Tuning a Nanobody Against a Bacterial EF-Tu-Like Domain

A glutamate sits beside a leucine on a strand-rich face of our target, a bacterial protein containing a translation elongation factor EFTu/EF1A C-terminal domain. The binder is a nanobody, with three loops, CDR1 to CDR3, on a supporting framework. Every structure and binding change here comes from a model's prediction of the interface, with nothing measured.

Target: MSHFHRPPDVEALVEFLPTSEGGKERSVRSGYRPNHLVAQNLLTSGHHEYLDKESVAPGESAKAQIWFLSPEQYPGCMWEGRVVRVQEGSRLVGHATITKVLNALLEKI

Starting nanobody: QVKLQESGGGLVQPGGSLRLSCASSVPVGSIYNLGWYRQAPGKQRELVAGILNLGGTFYADSVKGRFTISRDDAKNTVFLQMNSLTTEDTAVYYCNANLIRGTEIIEYWGQGTQVTVSS

Computed backbone of the complex, before any changes:
Amino acid sequence: MSHFHRPPDVEALVEFLPTSEGGKERSVRSGYRPNHLVAQNLLTSGHHEYLDKESVAPGESAKAQIWFLSPEQYPGCMWEGRVVRVQEGSRLVGHATITKVLNALLEKI
Amino acid sequence: QVKLQESGGGLVQPGGSLRLSCASSVPVGSIYNLGWYRQAPGKQRELVAGILNLGGTFYADSVKGRFTISRDDAKNTVFLQMNSLTTEDTAVYYCNANLIRGTEIIEYWGQGTQVTVSS
């Protein structure tokens, strides 16, 4: 069931740091809403829906669709292959490698 | 600082196979992710396949099922096995590496290797 009335902004391969490297202690599921460093000094939350796993443990990766909060505030910041920090507050918990840019507003020309 | 050298490109008939190699001047286990991109004449460079340090992989829809990315840590090399090639696969193929240094992502590119699929 779709949780949003609009298409996702990007698809990404999200990899979570192992707990031993400072990552999360618990797995996440679709609906997880971490922060993303989308521009210099700009963290924004984004909703993750995982396409290939029900649960993603620390040290694992998953394919995700991501809906960012207020994408109109940071146009032109996404491209295929971009590596984006995924954070809880100031704590790094993983990285998202952008594999598709679906919201044209975010696409770097 | 990091040098990437591609090899294995060439001329191949449609339906054929090629195996690209990318040798790294540093251990591939120390690199956050490695990937293959391609650029055909008059087109933008596109991500073809990627492999993360912890093993996750990505493939573009156009190559899924035909291409396989892998790495050999003992040889400091990442590979792209390309099967069932078509003329749409003709491009310069580039190896790419991303390293994480604090909050900074540092990107390195190889010089590229030409793949030509032609009868």
């Amino acid at each position: 069931m779709s949780h949003f009335h609009r298409p996702p902004d990007v698809e990404a391969l999200v990899e979570f740091l192992p707990t031993s490297e400072g990552g999360k202690e618990r797995s996440v599921r679709s609906g997880y809403r971490p922060n993303h460093l989308v521009a210099q000094n700009l963290l924004t939350s984004g909703h993750h829906e995982y396409l290939d796993k029900e649960s993603v443990a620390p040290g694992e990766s998953a394919k995700a669709q991501i809906w960012f909060l207020s994408p109109e505030q940071y146009p032109g910041c996404m491209w295929e292959g971009r590596v984006v920090r995924v954070q809880e507050g100031s704590r790094l918990v993983g990285h998202a490698t952008i594999t598709k840019v679906l919201n044209a507003l975010l696409e770097k020309i | 600082q990091v040098k990437l050298q591609e090899s294995g490109g060439g001329l191949v008939q449609p339906g054929g196979s090629l195996r690209l190699s990318c040798a790294s001047s540093v251990p591939v286990g120390s690199i956050y992710n490695l990937g293959w991109y391609r650029q055909a004449p008059g087109k933008q460079r596109e991500l073809v396949a990627g492999i993360l340090n912890l093993g996750g992989t990505f493939y573009a829809d156009s190559v899924k099922g035909r291409f396989t990315i892998s790495r050999d840590d003992a040889k400091n090399t990442v590979f792209l096995q390309m099967n069932s090639l078509t003329t749409e696969d003709t491009a310069v193929y580039y190896c790419n590496a991303n390293l994480i240094r604090g909050t900074e992502i540092i990107e390195y590119w190889g010089q590229g290797t030409q793949v030509t699929v032609s009868s």

Numbering is sequential along each chain. Each round makes substitutions in the parent, the best nanobody so far.

Problem: What happens with Asn33 to Asp in CDR1, plus Asn53 to Tyr and Phe58 to Leu in CDR2?

Solution: The variant is expected to be a much weaker binder, with no reliable placement on the target. Both asparagines only graze the surface, whereas Phe58 lies against the target's Leu13 and Thr99. Losing its ring may matter, but the three effects cannot be separated.

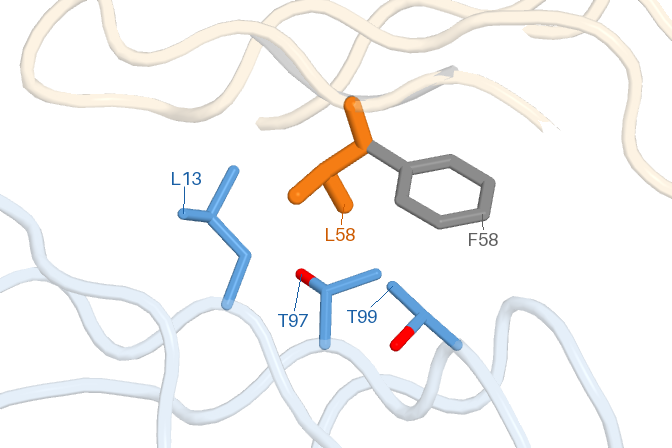
Phe58 to Leu, overlaid on the parent's pose near target Leu13, Thr97 and Thr99, with the old side chain gray, the new orange and the target blue. Dashes in these pictures mark polar contacts in a single prediction; the discussion ignores those that don't recur across predictions.

Problem: How about Leu54 to Lys in CDR2 with Gly102 to Arg in CDR3?

Solution: This is computed to be strongly unfavorable. Leu54 rests on the target's Glu15, Pro18 and Gly59, and its backbone hydrogen-bonds to that glutamate, which lysine only brushes. Arg102 puts positive charge near the target's Arg85, and binder Thr103 loses its contact there.

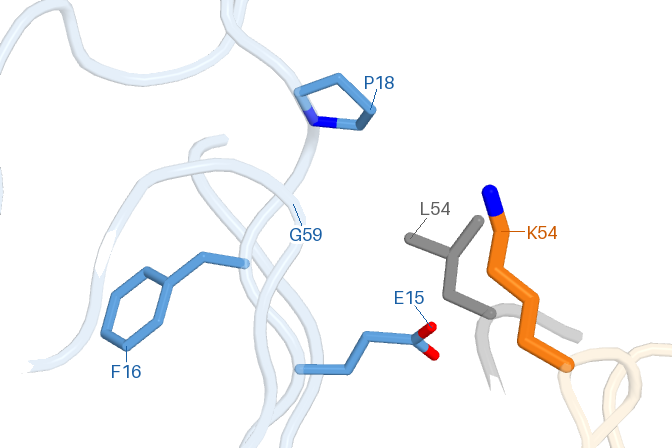
Leu54 to Lys near target Glu15, Pro18 and Gly59.

Problem: What about Leu52 to Asn and Leu54 to Met in CDR2, with Asn98 to Met in CDR3?

Solution: Expect a far weaker binder. Leu52 nestles against the target's Leu13 and Glu15, and Asn98 against its Val83. With these and Leu54 replaced, the model cannot settle on a complex.

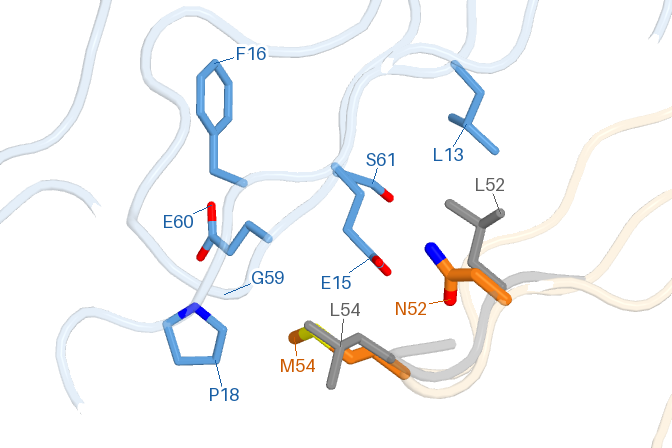
Leu52 to Asn and Leu54 to Met, overlaid on the parent's pose near target Leu13, Glu15 and Pro18.

Problem: What does Leu54 to Lys do alone?

Solution: It is computed to be favorable, and becomes the parent. Lysine trades leucine's contacts for a salt bridge to the target's Glu21, while binder Tyr32 gains a hydrogen bond to target Glu15. Positive charge seems to suit this acidic patch, and the second round's loss now points to Arg102.

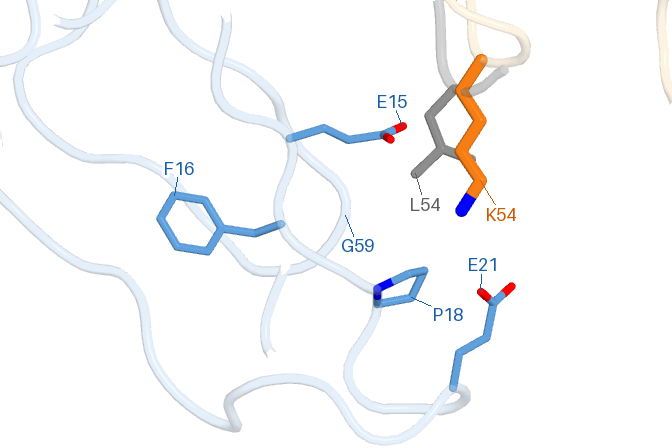
Leu54 to Lys near target Glu15, Pro18 and Glu21.

Problem: What follows from Thr103 to Gly in CDR3?

Solution: A much weaker binder is expected, and its position is uncertain. Threonine leans on the target's Arg85. Glycine removes that side chain and probably loosens the loop.

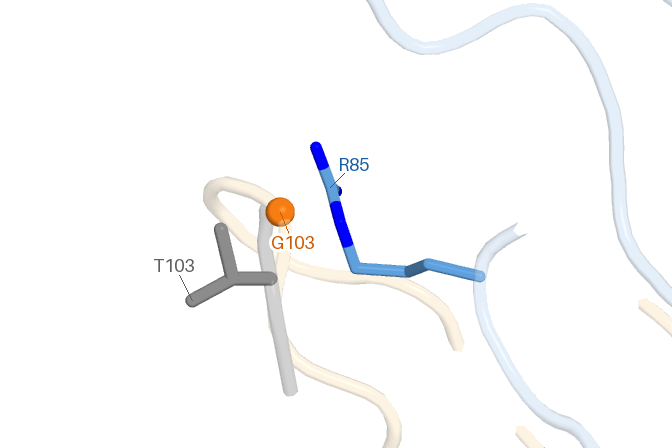
Thr103 to Gly beside target Arg85.

Problem: And Ile105 to Val, also in CDR3?

Solution: The change is computed to be about neutral, so the parent stays. Both branched hydrophobic side chains reach the target's Val83, suggesting that isoleucine's extra carbon is dispensable.

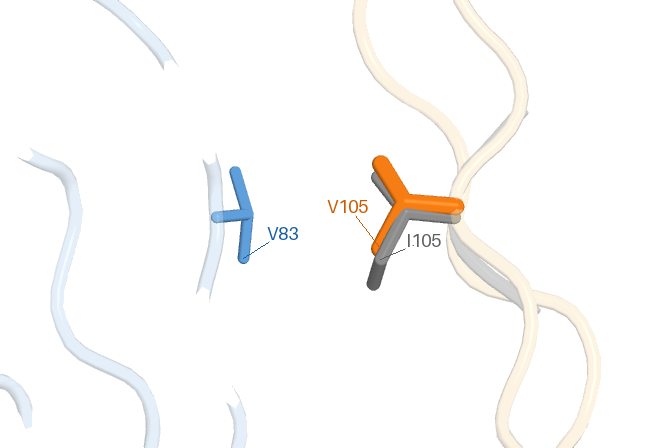
Ile105 to Val beside target Val83.

Problem: What if Ile105 to Val comes with Leu52 to Asn?

Solution: The pair is computed to be highly unfavorable, leaving no dependable pose. Valine alone is neutral, which implicates Asn52. In this parent, it may give up leucine's contact with target Leu13 and Glu15 without finding a polar partner.

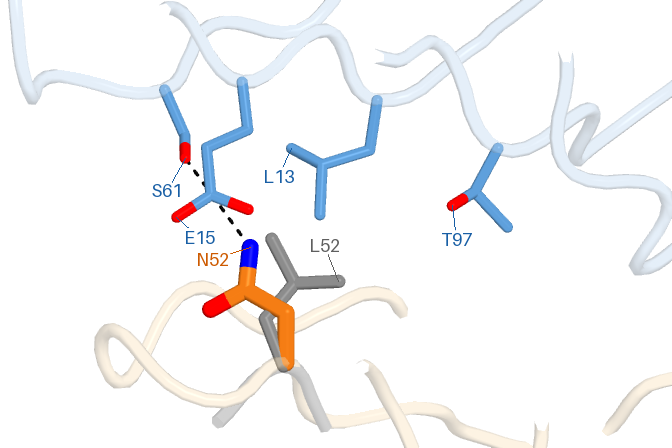
Leu52 to Asn near target Leu13, Glu15 and Ser61.

Problem: How do Asn98 to Gln, Glu104 to Asp and Ile106 to Tyr fare in CDR3?

Solution: Together they give what is expected to be a stronger binder, our new parent. Asn98 touches the target's Val83, while the longer glutamine hydrogen-bonds to the backbone of its Gly81. Binder Lys54 also settles against target Glu15. Positions 104 and 106 make no lasting contact before or after, but could shape the loop, so credit stays with the trio.

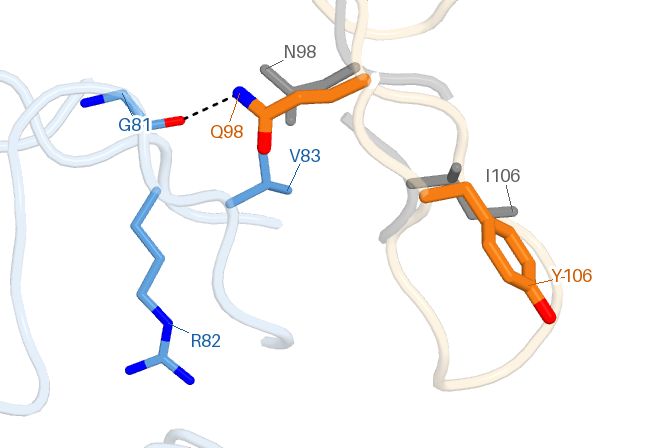
Asn98 to Gln and Ile106 to Tyr, with target Gly81, Arg82 and Val83.

Problem: What does Asn53 to Arg do in CDR2?

Solution: It is computed to be unfavorable. Neither side chain holds steady contact with the target, so the cause looks indirect. Contacts shift elsewhere, and framework Leu47 loses its backbone hydrogen bond to target Glu80.

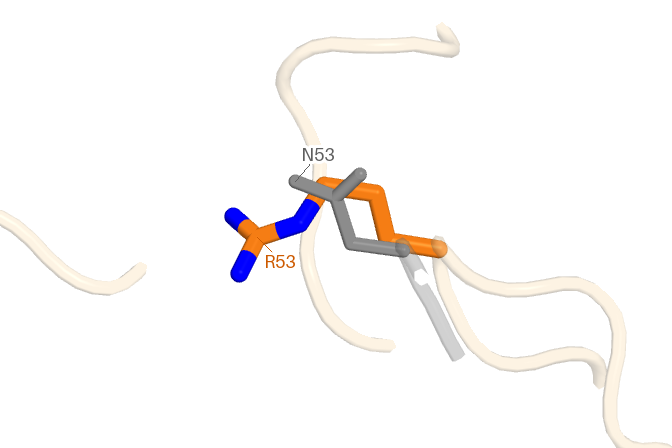
Asn53 to Arg, with no target residue close enough to draw.

Problem: What about Tyr32 to Phe in CDR1, with Gln98 to Asn and Gly102 to Arg?

Solution: This should be a far weaker binder, and no convincing complex emerges. In the parent, these three positions hydrogen-bond to the target's Glu15, Gly81 and Arg85, respectively, the last through glycine's backbone. Any of those bonds could be at stake.

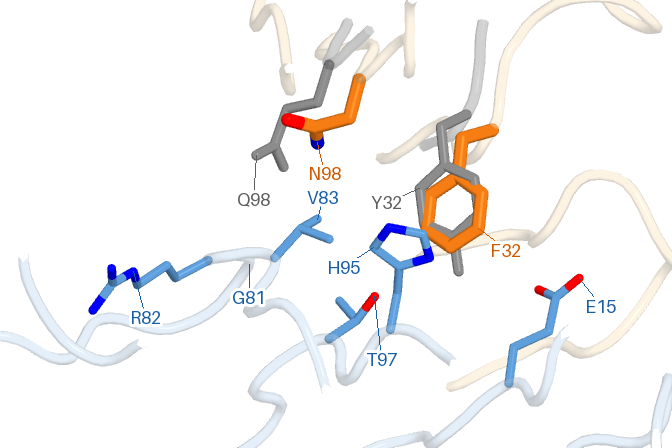
Tyr32 to Phe and Gln98 to Asn near target Glu15, Gly81, Val83 and His95.

Problem: And Tyr32 to Phe with Thr57 to Asp in CDR2 and Thr103 to Ser?

Solution: The combination is computed to be very unfavorable. Phenylalanine still covers the target's Val83 and His95, but lacks the hydroxyl that bonds to its Glu15. Position 57 stays marginal, and Ser103 swaps threonine's packing on target Arg85 for a backbone hydrogen bond. The missing Tyr32 hydroxyl is a plausible but unproven cause.

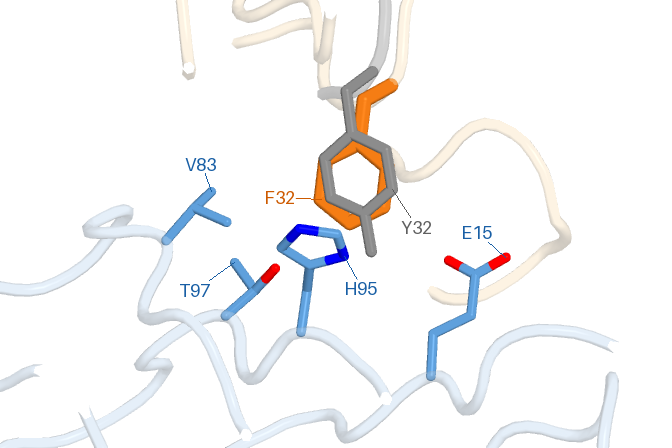
Tyr32 to Phe near target Glu15, Val83 and His95.

Problem: How does CDR2 take Leu52 to Trp and Lys54 to Tyr?

Solution: The expected binder is much weaker, with no clear docking position. Both parent residues touch the target's Glu15. Large rings may crowd it, and tyrosine removes a complementary charge.

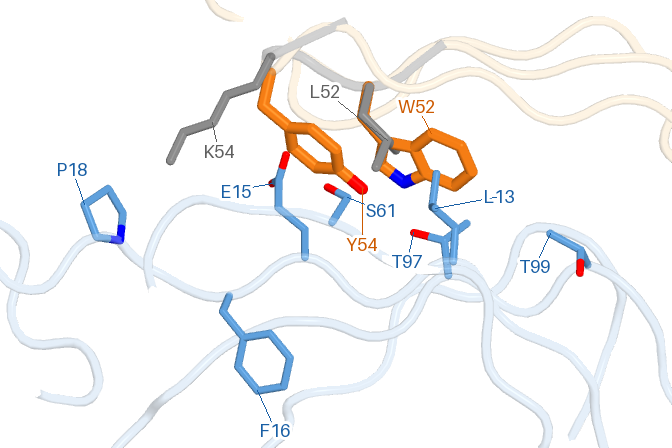
Leu52 to Trp and Lys54 to Tyr, overlaid on the parent's pose near target Leu13, Glu15 and Pro18.

Problem: What comes of Tyr32 to Arg with Phe58 to Tyr?

Solution: These are computed to be sharply unfavorable, leaving the pose unresolved. Arginine could pair with the target's Glu15, but sacrifices the ring over its Val83 and His95. Tyr58 adds a hydroxyl where phenylalanine meets target Leu13, Thr97 and Thr99. Either could be responsible.

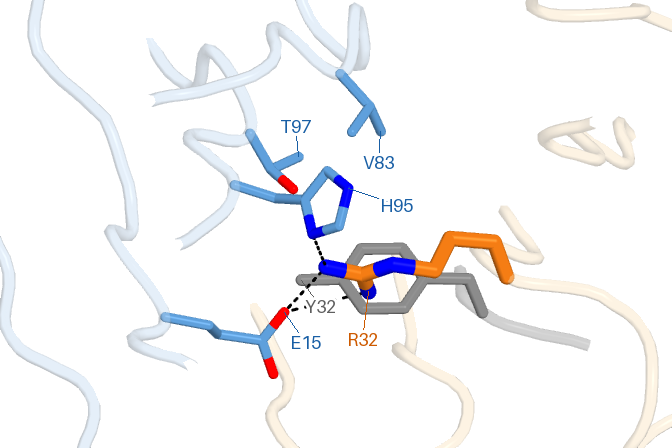
Tyr32 to Arg near target Glu15, Val83 and His95.

Problem: How about Tyr32 to Ser, Asn33 to Met and Gln98 to Ser?

Solution: Again we expect a far weaker binder, without a trustworthy pose. Asn33 only skims the surface, but the serines are probably too short to reach the target's Glu15 and Gly81 as Tyr32 and Gln98 do.

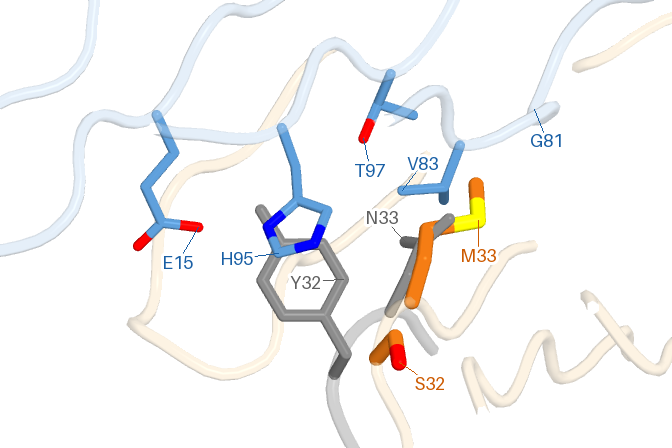
Tyr32 to Ser and Asn33 to Met near target Glu15, Gly81, Val83 and Thr97.

Problem: What happens with Ile100 to Phe in CDR3?

Solution: The variant is expected to be a weaker binder. Both residues contact the target's His95, but binder Tyr32 and Thr103 lose their packing against target Glu15 and Arg85, respectively. The ring may displace its neighbors.

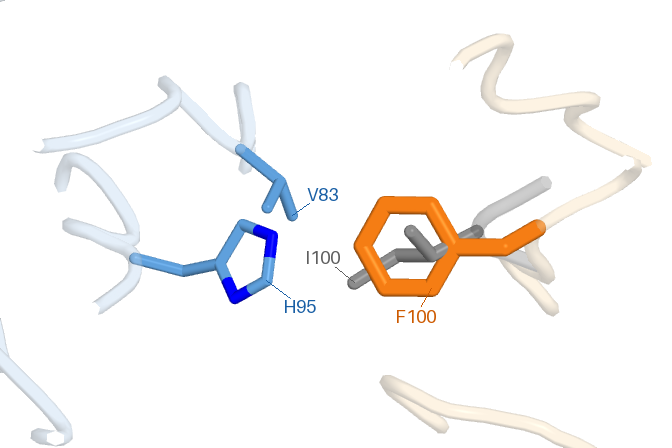
Ile100 to Phe beside target Val83 and His95.

Problem: What about Asn33 to Ser with Gly102 to Gln?

Solution: The pair is computed to be unfavorable. Position 33 remains a glancing contact. Gln102 loses glycine's backbone hydrogen bond to the target's Arg85, and binder Thr103 slips off the same residue.

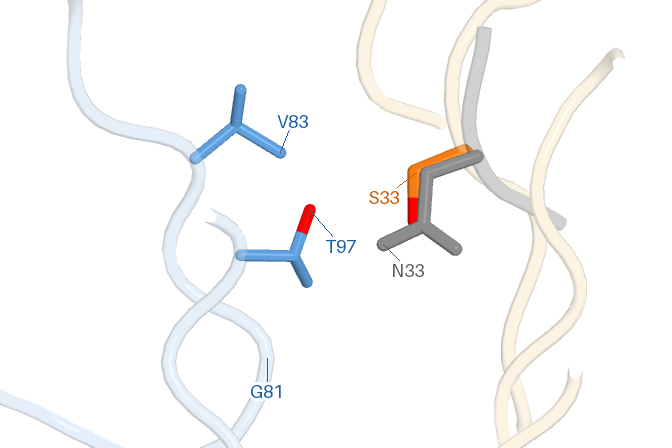
Asn33 to Ser near target Gly81, Val83 and Thr97.

Problem: What does Gly102 to Ile do by itself?

Solution: A weaker binder is expected. The backbone bond to the target's Arg85 disappears, as does binder Thr103's packing. Since charged, polar and hydrophobic replacements all accompany losses, the loop may need a bend that glycine makes most easily.

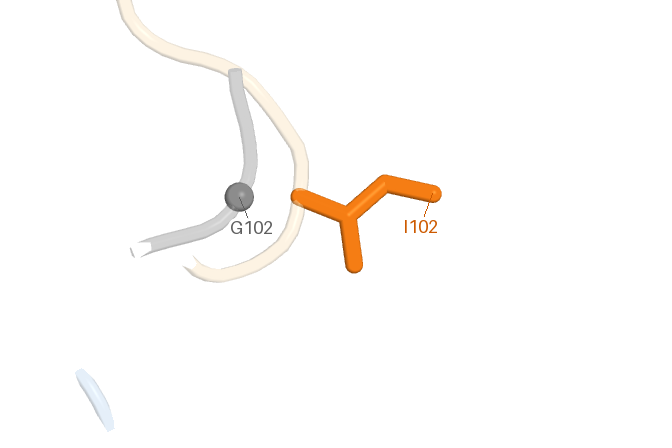
Gly102 to Ile, with no target residue within drawing range.

Problem: How do Leu52 to Asn and Ile105 to Val fare in the current parent?

Solution: This time they are computed to be favorable, and both carry forward. Asn52 exchanges leucine's contacts for a hydrogen bond to the target's Ser61, binder Asn33 gains one to target Thr97, and Val105 still meets target Val83. Only Gln98, Asp104 and Tyr106 distinguish this from the seventh round, so they may position the nanobody to let these bonds form.

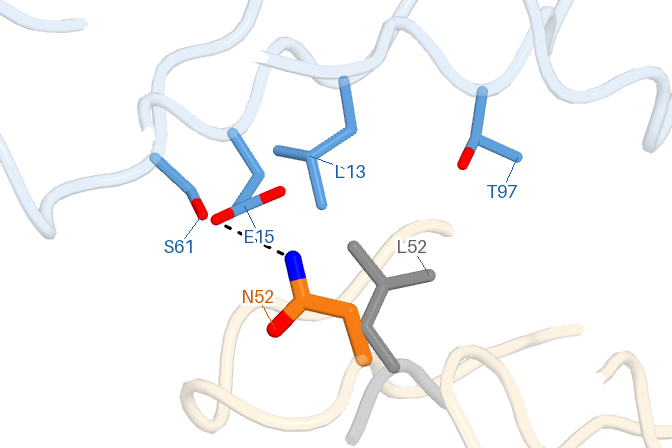
Leu52 to Asn with target Leu13, Glu15, Ser61 and Thr97.

Problem: What about Lys54 to Ile, Thr57 to Tyr and Gly102 to Tyr?

Solution: The result is expected to be a much weaker binder that the model cannot place reliably. Thr57 is peripheral, but isoleucine cannot keep lysine's salt bridge, now to the target's Glu15, and Tyr102 replaces the glycine bonded to its Arg85.

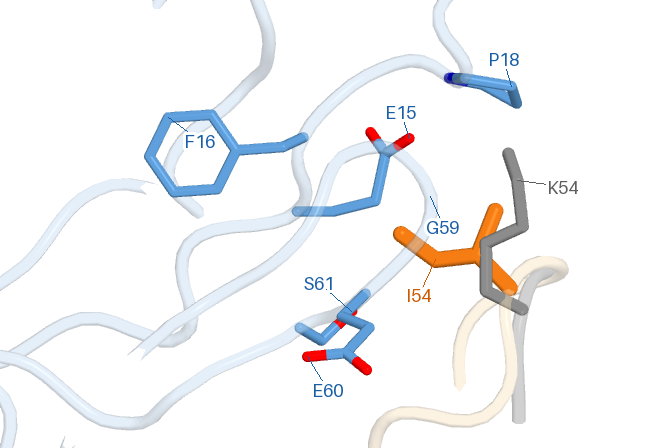
Lys54 to Ile, overlaid on the parent's pose near target Glu15 and Pro18.

The best design is the eighteenth round's, carrying Asn52, Lys54, Gln98, Asp104, Val105 and Tyr106. Its interface is confidently predicted, and it is expected to be a far stronger binder than the start.

Final nanobody: QVKLQESGGGLVQPGGSLRLSCASSVPVGSIYNLGWYRQAPGKQRELVAGINNKGGTFYADSVKGRFTISRDDAKNTVFLQMNSLTTEDTAVYYCNAQLIRGTDVYEYWGQGTQVTVSS

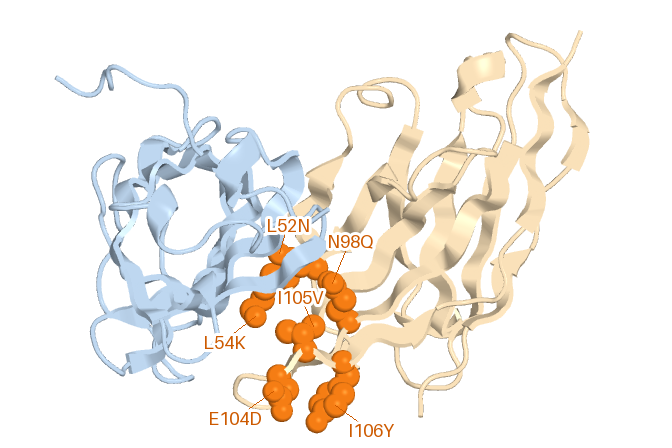
The final complex, target pale blue and binder pale orange, with changed side chains as orange spheres.

The predictions favor surrounding the target's Glu15 with a hydroxyl-bearing ring at binder position 32 and a positive charge at 54. Across the strands they favor hydrophobic cover: Phe58 on target Leu13, Tyr32 and Ile100 on target His95, and valine or isoleucine at 105 on target Val83. Binder Asn33, Asn52 and Gln98 supply hydrogen bonds to target Thr97, Ser61 and Gly81, respectively, though Asn52 is favored only alongside the revised CDR3.

Target Arg85 appears to want binder Gly102's backbone and Thr103's side chain. The framework's Leu47 meets target Glu80, and its Asp61 pairs with target Lys100; neither is varied here. The predictions argue against a side chain at 102, glycine at 103, phenylalanine at 100 and arginine at 53, and, less directly, against replacing Tyr32 or Phe58.